A minibinder for a rotifer cyclic nucleotide-binding domain protein

The target was a cyclic nucleotide-binding domain-containing protein from Rotaria sp. Silwood1.

Target sequence: MSLTGDDASIDPIEAEILSVRAMWEKLDTFLQEIPFFKQLGLEKIKRISERGEMKECLVGEILVRQNEIANLFYIILQGQANCYTESDGSLVPMAVLRCGDFFGGKSLFNNLPSVATVEAEDGLICFTMTDRAFQEELTPVIKQLQEAANQYRMFIEQQI

Starting binder: MRRRRDRFSPEQSRRIEERTERLRELAAEKHRQLYGEDSPEESPGARSFAFSLALEAFLYLGAN

Computed backbone of the complex, before any changes:
């Protein structure tokens, strides 16, 4: 989708500005669609956006490492990441993370170390914020998020 | 901007894609139970939220 319409030639700098603007618009859209973030209101959503940064990830960059504390919270805005674990010396592919998905942020999971590695594919762009900032902004709903996570866990357990 | 070598075999890549789609479907089903009848396709952010929580839960179950 073109942000400027039918411009036949876009200056590289102008194209970059439009791309950045599009990323922030994607973030706002995703945040407004999440039940708990909608509950917090637009002022909080704006504050969340202001406390984070856009990160262009290098291909193969490890964003979260298995058995380590995840100190950054991420939302994918473009590209993909691979989630995998190492078990018995072998890599076990678990999932592909795509636009809109989030990961990291130890506070949602009782400050436990990550159980999987998340590795960037080419072209990954994320919104990121410190886990501390994430916790501070989501304090009003963190228990609801933790309970929801438990509900998903129980449901998944029944299906596998 | 050089692409790294693929970390997974073709079969592993197919399995990760299949697992991902299964988890998205399960997450969408549970999301509807918790929050209403909206289709996952009608709210991309809600679908991604549900998937992200379901994935974290799935990974935690396998980390023994």
């Amino acid at each position: 989708m073109s942000l400027t319409g039918d411009d036949a030639s876009i200056d590289p700098i102008e194209a970059e500005i439009l791309s950045v603007r599009a990323m922030w618009e994607k973030l706002d859209t995703f945040l407004q669609e999440i039940p708990f973030f909608k509950q917090l209101g637009l002022e909080k959503i704006k504050r969340i956006s202001e406390r984070g940064e856009m990160k262009e990830c290098l291909v193969g960059e490890i964003l979260v490492r298995q058995n380590e504390i995840a100190n950054l919270f991420y939302i994918i805005l473009q590209g993909q990441a691979n989630c995998y674990t190492e078990s018995d010396g072998s890599l076990v592919p678990m999932a592909v993370l795509r636009c809109g998905d989030f990961f990291g942020g130890k506070s949602l999971f009782n400050n436990l170390p990550s159980v999987a590695t998340v590795e960037a594919e080419d072209g990954l762009i994320c919104f990121t914020m410190t886990d501390r900032a994430f916790q501070e902004e989501l304090t009003p709903v963190i228990k609801q998020l933790q309970e929801a996570a438990n509900q998903y866990r129980m449901f998944i357990e029944q299906q596998i | 901007m050089r692409r790294r070598r693929d970390r997974f075999s073709p079969e592993q890549s197919r399995r990760i894609e299949e697992r991902t789609e299964r988890l998205r479907e399960l997450a969408a089903e549970k999301h509807r139970q918790l929050y209403g009848e909206d289709s996952p396709e009608e709210s991309p952010g809600a679908r991604s939220f549900a998937f992200s929580l379901a994935l974290e839960a799935f990974l935690y179950l396998g980390a023994n």

All structures and binding effects described here came from computation, not experiment.

The first round changed binder glutamate 29 to tryptophan and alanine 50 to phenylalanine, and predicted binding was much weaker. Trp29 lay against target Phe155, as the glutamate had. In the binder's second helix, Ala50 had touched only target Tyr152, whereas the ring also reached Pro35 and Phe36. Binder Tyr35 lost its contact with Phe36, suggesting crowding. The starting design remained the parent.

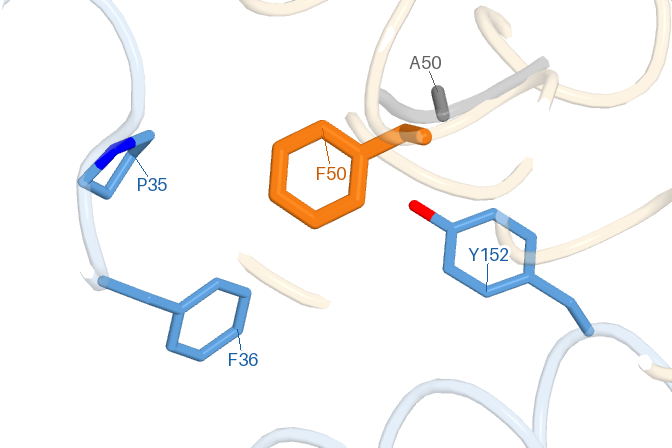
Alanine 50 to phenylalanine beside target Pro35, Phe36 and Tyr152, with the old side chain gray, the new one orange and target residues blue. Each close-up shows one of several predicted models, with close polar atoms joined by dashes; some don't hold up in repeat predictions, and the text doesn't count them.

Next came arginine 7 to methionine, phenylalanine 8 to tyrosine and isoleucine 16 to tyrosine, which weakened predicted binding. Tyr16 added hydrogen bonds to the backbone of target Cys83 and Ala95. However, binder loop positions 7 and 8 let go of the target, giving up a salt bridge to Glu119 and packing around Tyr84 and Leu91. That loss probably outweighed the gain.

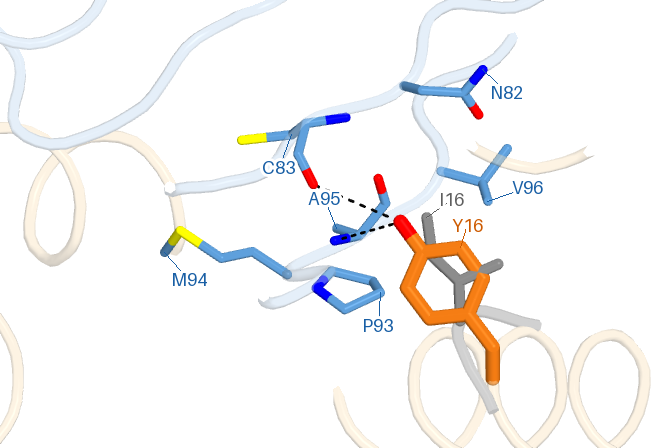
Isoleucine 16 to tyrosine, with target Asn82, Cys83 and Pro93 through Val96.

Isoleucine 16 to phenylalanine, lysine 30 to arginine and histidine 31 to phenylalanine left predicted binding about the same. Phe16 spread onto target Asn82 and Tyr84 while binder Arg7 slipped off Tyr84, perhaps a simple trade. Arg30 formed a hydrogen bond to target Gln151, and Phe31 lost the histidine's bond to target Tyr152. The parent was kept.

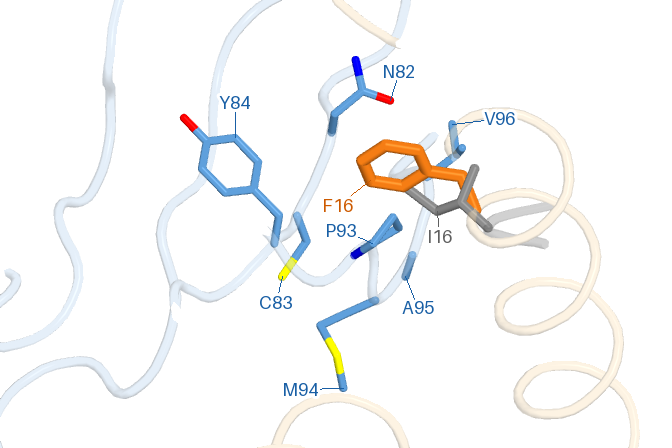
Isoleucine 16 to phenylalanine, with target Asn82 through Tyr84 and Pro93 through Val96.

With arginine 7 to serine and leucine 26 to lysine, predicted binding was weaker. Serine, short and uncharged, kept none of the arginine's contacts. Leu26, in the binder's first helix, had rested on target Phe155, Ile156 and Gln159, but lysine held only Phe155. A charged tip likely suited this largely nonpolar patch poorly, though either mutation could have been responsible.

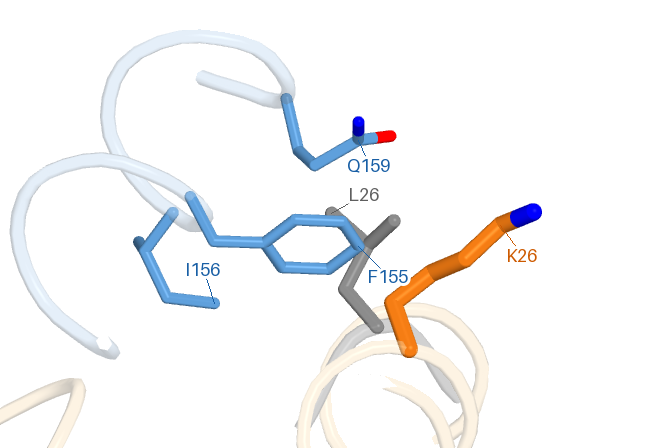
Leucine 26 to lysine, with target Phe155, Ile156 and Gln159.

Round five tried glutamate 29 to leucine and serine 52 to methionine, with no real change in predicted binding. Leu29 still touched target Phe155. Met52 exchanged the serine's hydrogen bond to the backbone of target Phe102 for extra packing against Phe109, and the two may have balanced out. Neither mutation was carried forward.

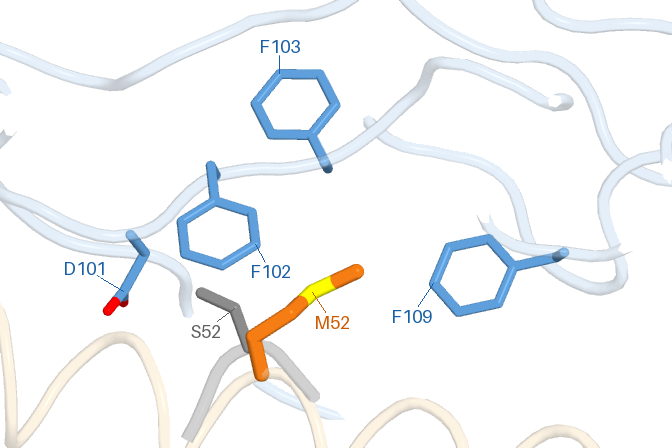
Serine 52 to methionine, with target Asp101, Phe102, Phe103 and Phe109.

Arginine 24 to leucine, paired with glutamate 56 to glutamine, gave weaker predicted binding. Arg24 had sat near the like charge of target Arg98, but it also made a salt bridge to Asp101 and a hydrogen bond to the Val96 backbone. Leucine made no lasting contact. Since Gln56 still packed against target Phe109, losing the arginine was the more visible cost.

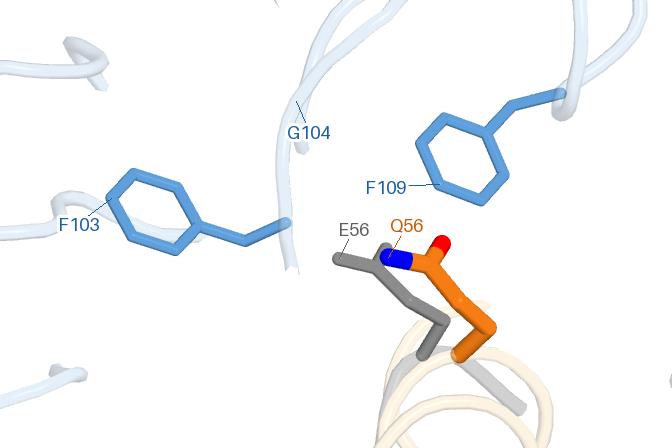
Glutamate 56 to glutamine, with target Phe103, Gly104 and Phe109.

The next round combined glutamate 17 to arginine, threonine 20 to serine and phenylalanine 51 to glutamine. Predicted binding was far weaker, and the binder could not be placed reliably. In the parent, Glu17 had paired with target Arg98, Thr20 had hydrogen-bonded to the Val96 backbone, and Phe51 had covered Leu97 and Asp101. Charge repulsion and lost nonpolar packing were both plausible causes.

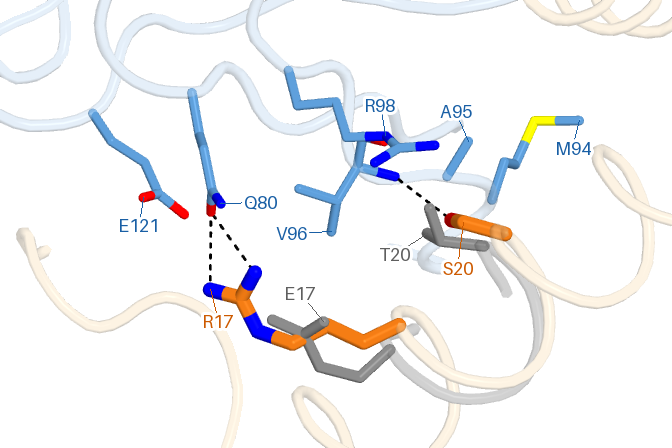
Threonine 20 to serine and glutamate 17 to arginine, with target Gln80, Met94 through Val96, Arg98 and Glu121.

Alanine 50 to tyrosine and glutamate 56 to lysine made predicted binding much weaker. Lys56 kept its contact with target Phe109 and added a hydrogen bond to the Gly104 backbone. Tyr50 reached target Pro35 and Phe36, and binder Tyr35 again came off Phe36. The echo of round one suggested too little room for a ring, although the charge reversal at 56 may also have hurt.

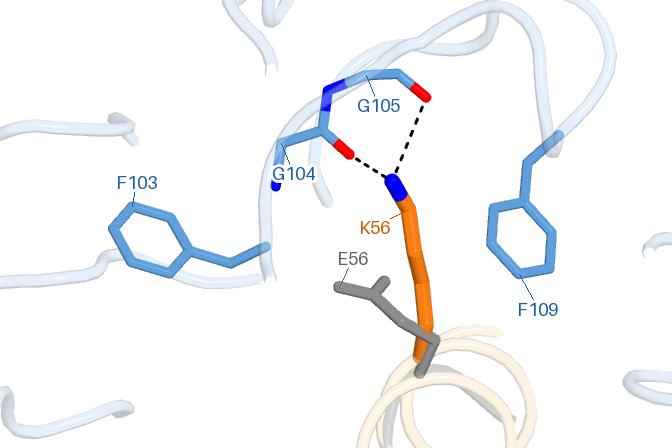
Glutamate 56 to lysine, with target Phe103, Gly104, Gly105 and Phe109.

Leucine 34 to valine, phenylalanine 49 to leucine and leucine 59 to phenylalanine together weakened predicted binding. The shorter Val34 left target Tyr152 and only grazed Gln151. Phe49 had nestled among target Ile34, Phe36, Phe102 and Leu145, and leucine picked up Pro35 but no longer reached Leu145. Phe59 added target Cys83, apparently too little to offset the smaller side chains.

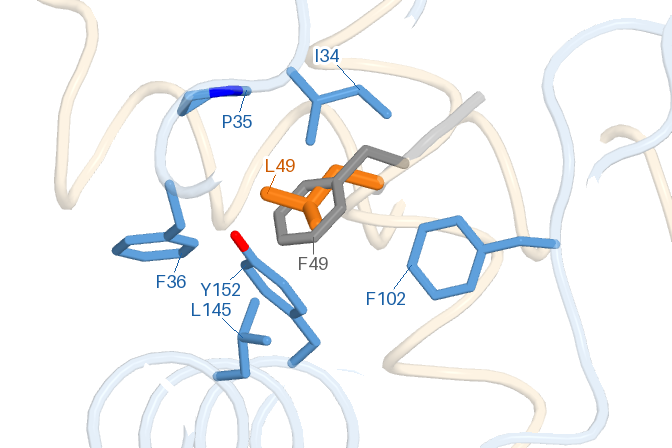
Phenylalanine 49 to leucine, with target Ile34, Pro35, Phe36, Phe102, Leu145 and Tyr152.

After leucine 23 to isoleucine and leucine 53 to phenylalanine, predicted binding was essentially unchanged. Position 23 hardly met the target with either residue. Phe53 stayed against target Phe102, Ala149 and Tyr152, trading Ala148 for Phe109 and Leu145. This hydrophobic pocket seemed to accept a ring without rewarding it, and the parent stayed.

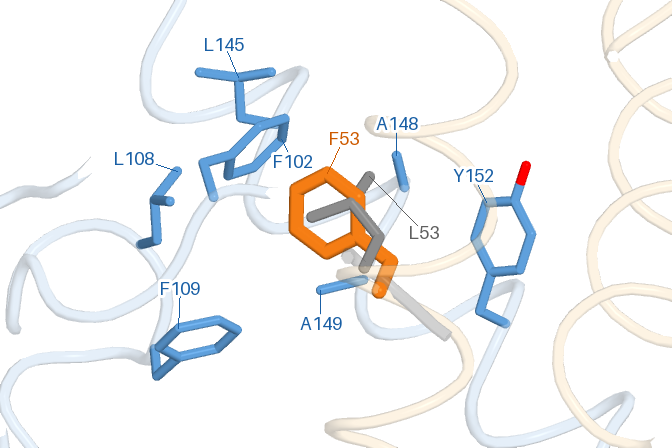
Leucine 53 to phenylalanine, with target Phe102, Leu108, Phe109, Leu145, Ala148, Ala149 and Tyr152.

Alanine 27 to glycine, alanine 50 to glutamine and alanine 54 to tyrosine produced far weaker predicted binding, with no trustworthy model of the complex. All three alanines had faced target Tyr152, with Ala27 only brushing it. Small side chains let a helix lie close to a protruding ring, so the larger residues at 50 and 54 may have obstructed that approach.

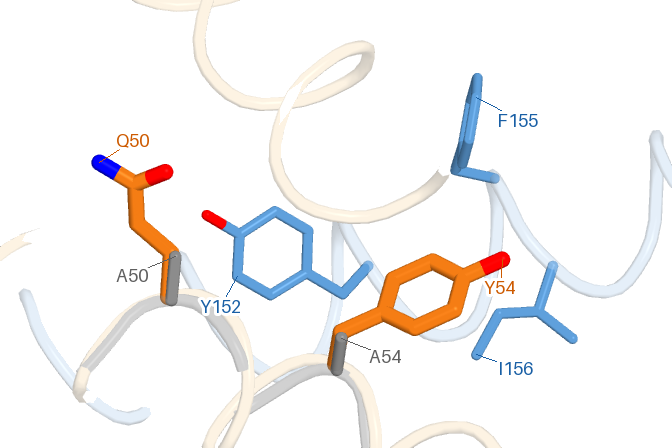
Alanine 54 to tyrosine and alanine 50 to glutamine, with target Tyr152, Phe155 and Ile156.

Alanine 27 to glycine returned alongside lysine 30 to leucine, and predicted binding was stronger. Gly27 still only brushed target Tyr152. Leu30 dropped the lysine's contact with target Gln151 but kept Tyr152 and Phe155, giving those rings an uncharged partner. Binder Ala57 newly met target Tyr152 and Ile156, hinting at a closer fit, although some polar contacts disappeared elsewhere. Neither mutation could be credited alone, and both entered the new parent.

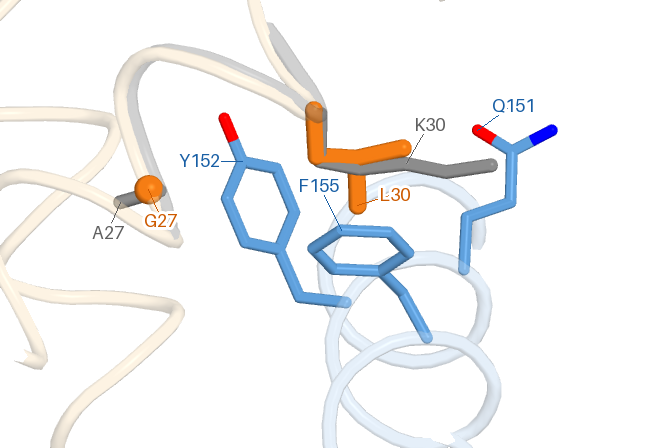
Lysine 30 to leucine and alanine 27 to glycine, with target Gln151, Tyr152 and Phe155.

On that parent, arginine 7 to lysine and leucine 61 to alanine made little difference to predicted binding. Unlike methionine and serine, lysine preserved the salt bridge to target Glu119 and the packing on Tyr84 and Leu91, suggesting that a long, positive side chain was what mattered. Ala61 gave up most of the leucine's contact with target Arg153, Ile156 and Glu157 at no evident cost. Neither was adopted.

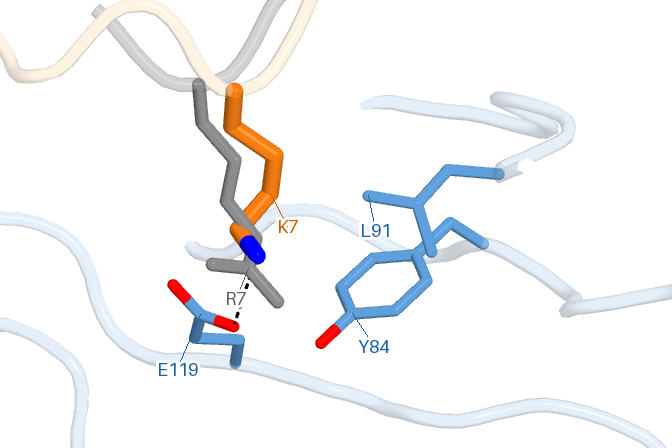
Arginine 7 to lysine, with target Tyr84, Leu91 and Glu119.

Predicted binding after isoleucine 16 to phenylalanine, leucine 30 to arginine and leucine 53 to isoleucine was weaker. Phe16 again reached target Asn82 and Tyr84. Arg30 hydrogen-bonded to target Gln151 but put a charge back beside Tyr152 and Phe155. Ile53 lost target Ala148, perhaps because a side chain branched near the backbone filled the pocket less well.

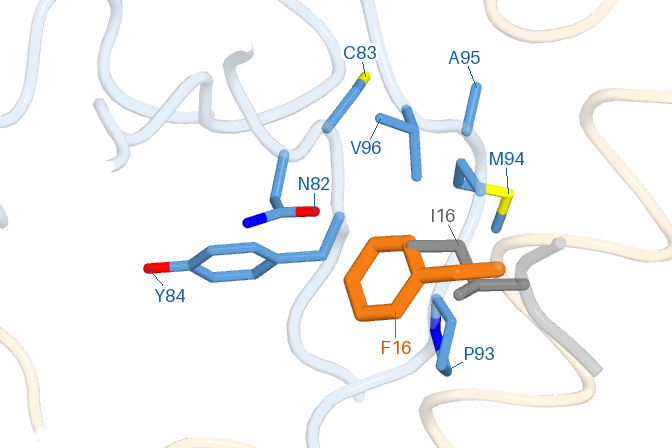
Isoleucine 16 to phenylalanine, shown with target Asn82 through Tyr84 and Pro93 through Val96.

Arginine 15 to glutamate, histidine 31 to phenylalanine and leucine 53 to methionine strengthened predicted binding. Glu15 settled against target Pro93, where the arginine had made no consistent contact. Phe31 stayed on target Pro35, and its backbone, like that of binder Gly27, now hydrogen-bonded to target Tyr152. The flexible Met53 touched the same residues as leucine, so its contacts showed no advantage. The individual contributions were unresolved, and all three passed into the new parent.

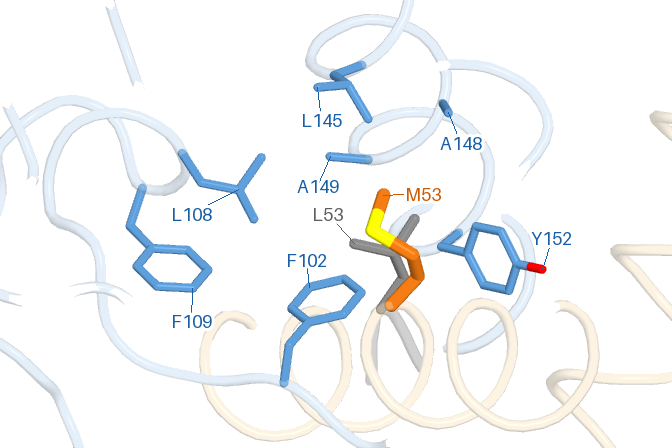
Leucine 53 to methionine, with target Phe102, Leu108, Phe109, Leu145, Ala148, Ala149 and Tyr152.

Isoleucine 16 to phenylalanine, tyrosine 35 to phenylalanine and tyrosine 60 to glutamate left predicted binding about level. Phe16 widened its footprint as before, while binder Arg7 and Phe8 lost some packing. Phe35 held target Pro35 and Phe36 without the hydroxyl. Glu60 replaced packing on target Arg153 with a salt bridge and a hydrogen bond to Asn110, yet the set brought no net gain and was not kept.

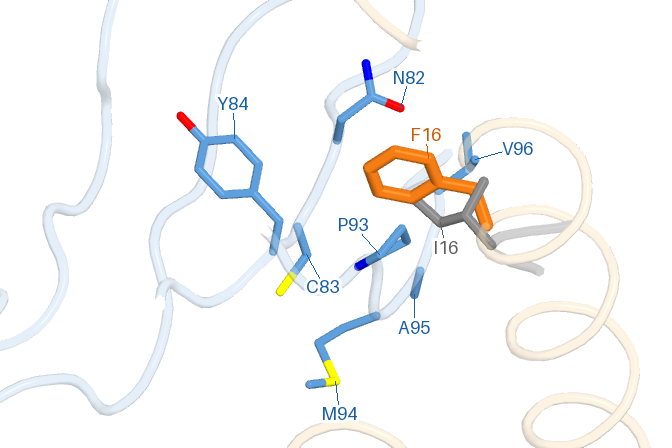
Isoleucine 16 to phenylalanine, drawn beside target Asn82 through Tyr84 and Pro93 through Val96.

The best design came from round fifteen, with stronger predicted binding than the start and a confidently modelled interface. It carried arginine 15 to glutamate, alanine 27 to glycine, lysine 30 to leucine, histidine 31 to phenylalanine and leucine 53 to methionine.

Final binder: MRRRRDRFSPEQSREIEERTERLRELGAELFRQLYGEDSPEESPGARSFAFSMALEAFLYLGAN

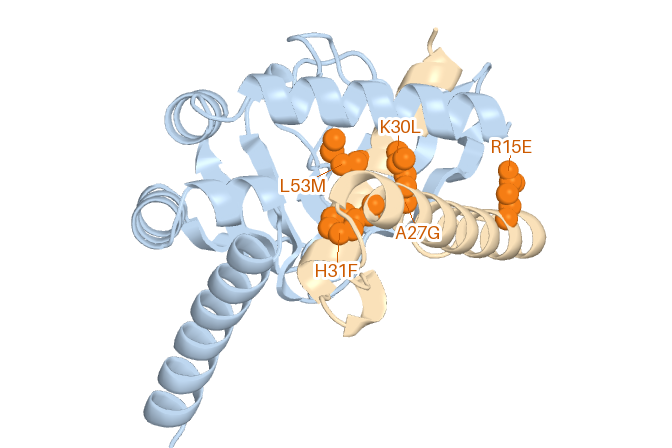
The whole final complex, with the target pale blue, the binder pale orange and side chains that differ from the start as orange spheres.

Because mutations always came in groups, the preferences at single positions remained inferences. Around target Tyr152 and Phe155, the predictions favored small binder residues at 27, 50 and 54, leucine at 26, 30 and 34, and phenylalanine at 31 beside target Pro35. Near target Phe102, they favored phenylalanine at binder positions 49 and 51 and methionine at 53, where leucine and phenylalanine were also tolerated.

Along the target's strands and adjoining loop, the predictions favored a long, positive residue at binder position 7 for target Glu119, phenylalanine at 8 against Tyr84, glutamate at 17 for Arg98, and arginine at 24 for Asp101. They disfavored designs that enlarged binder Ala50, replaced Glu56, shortened the hydrophobic side chains at 34 and 49, or removed those charge pairs.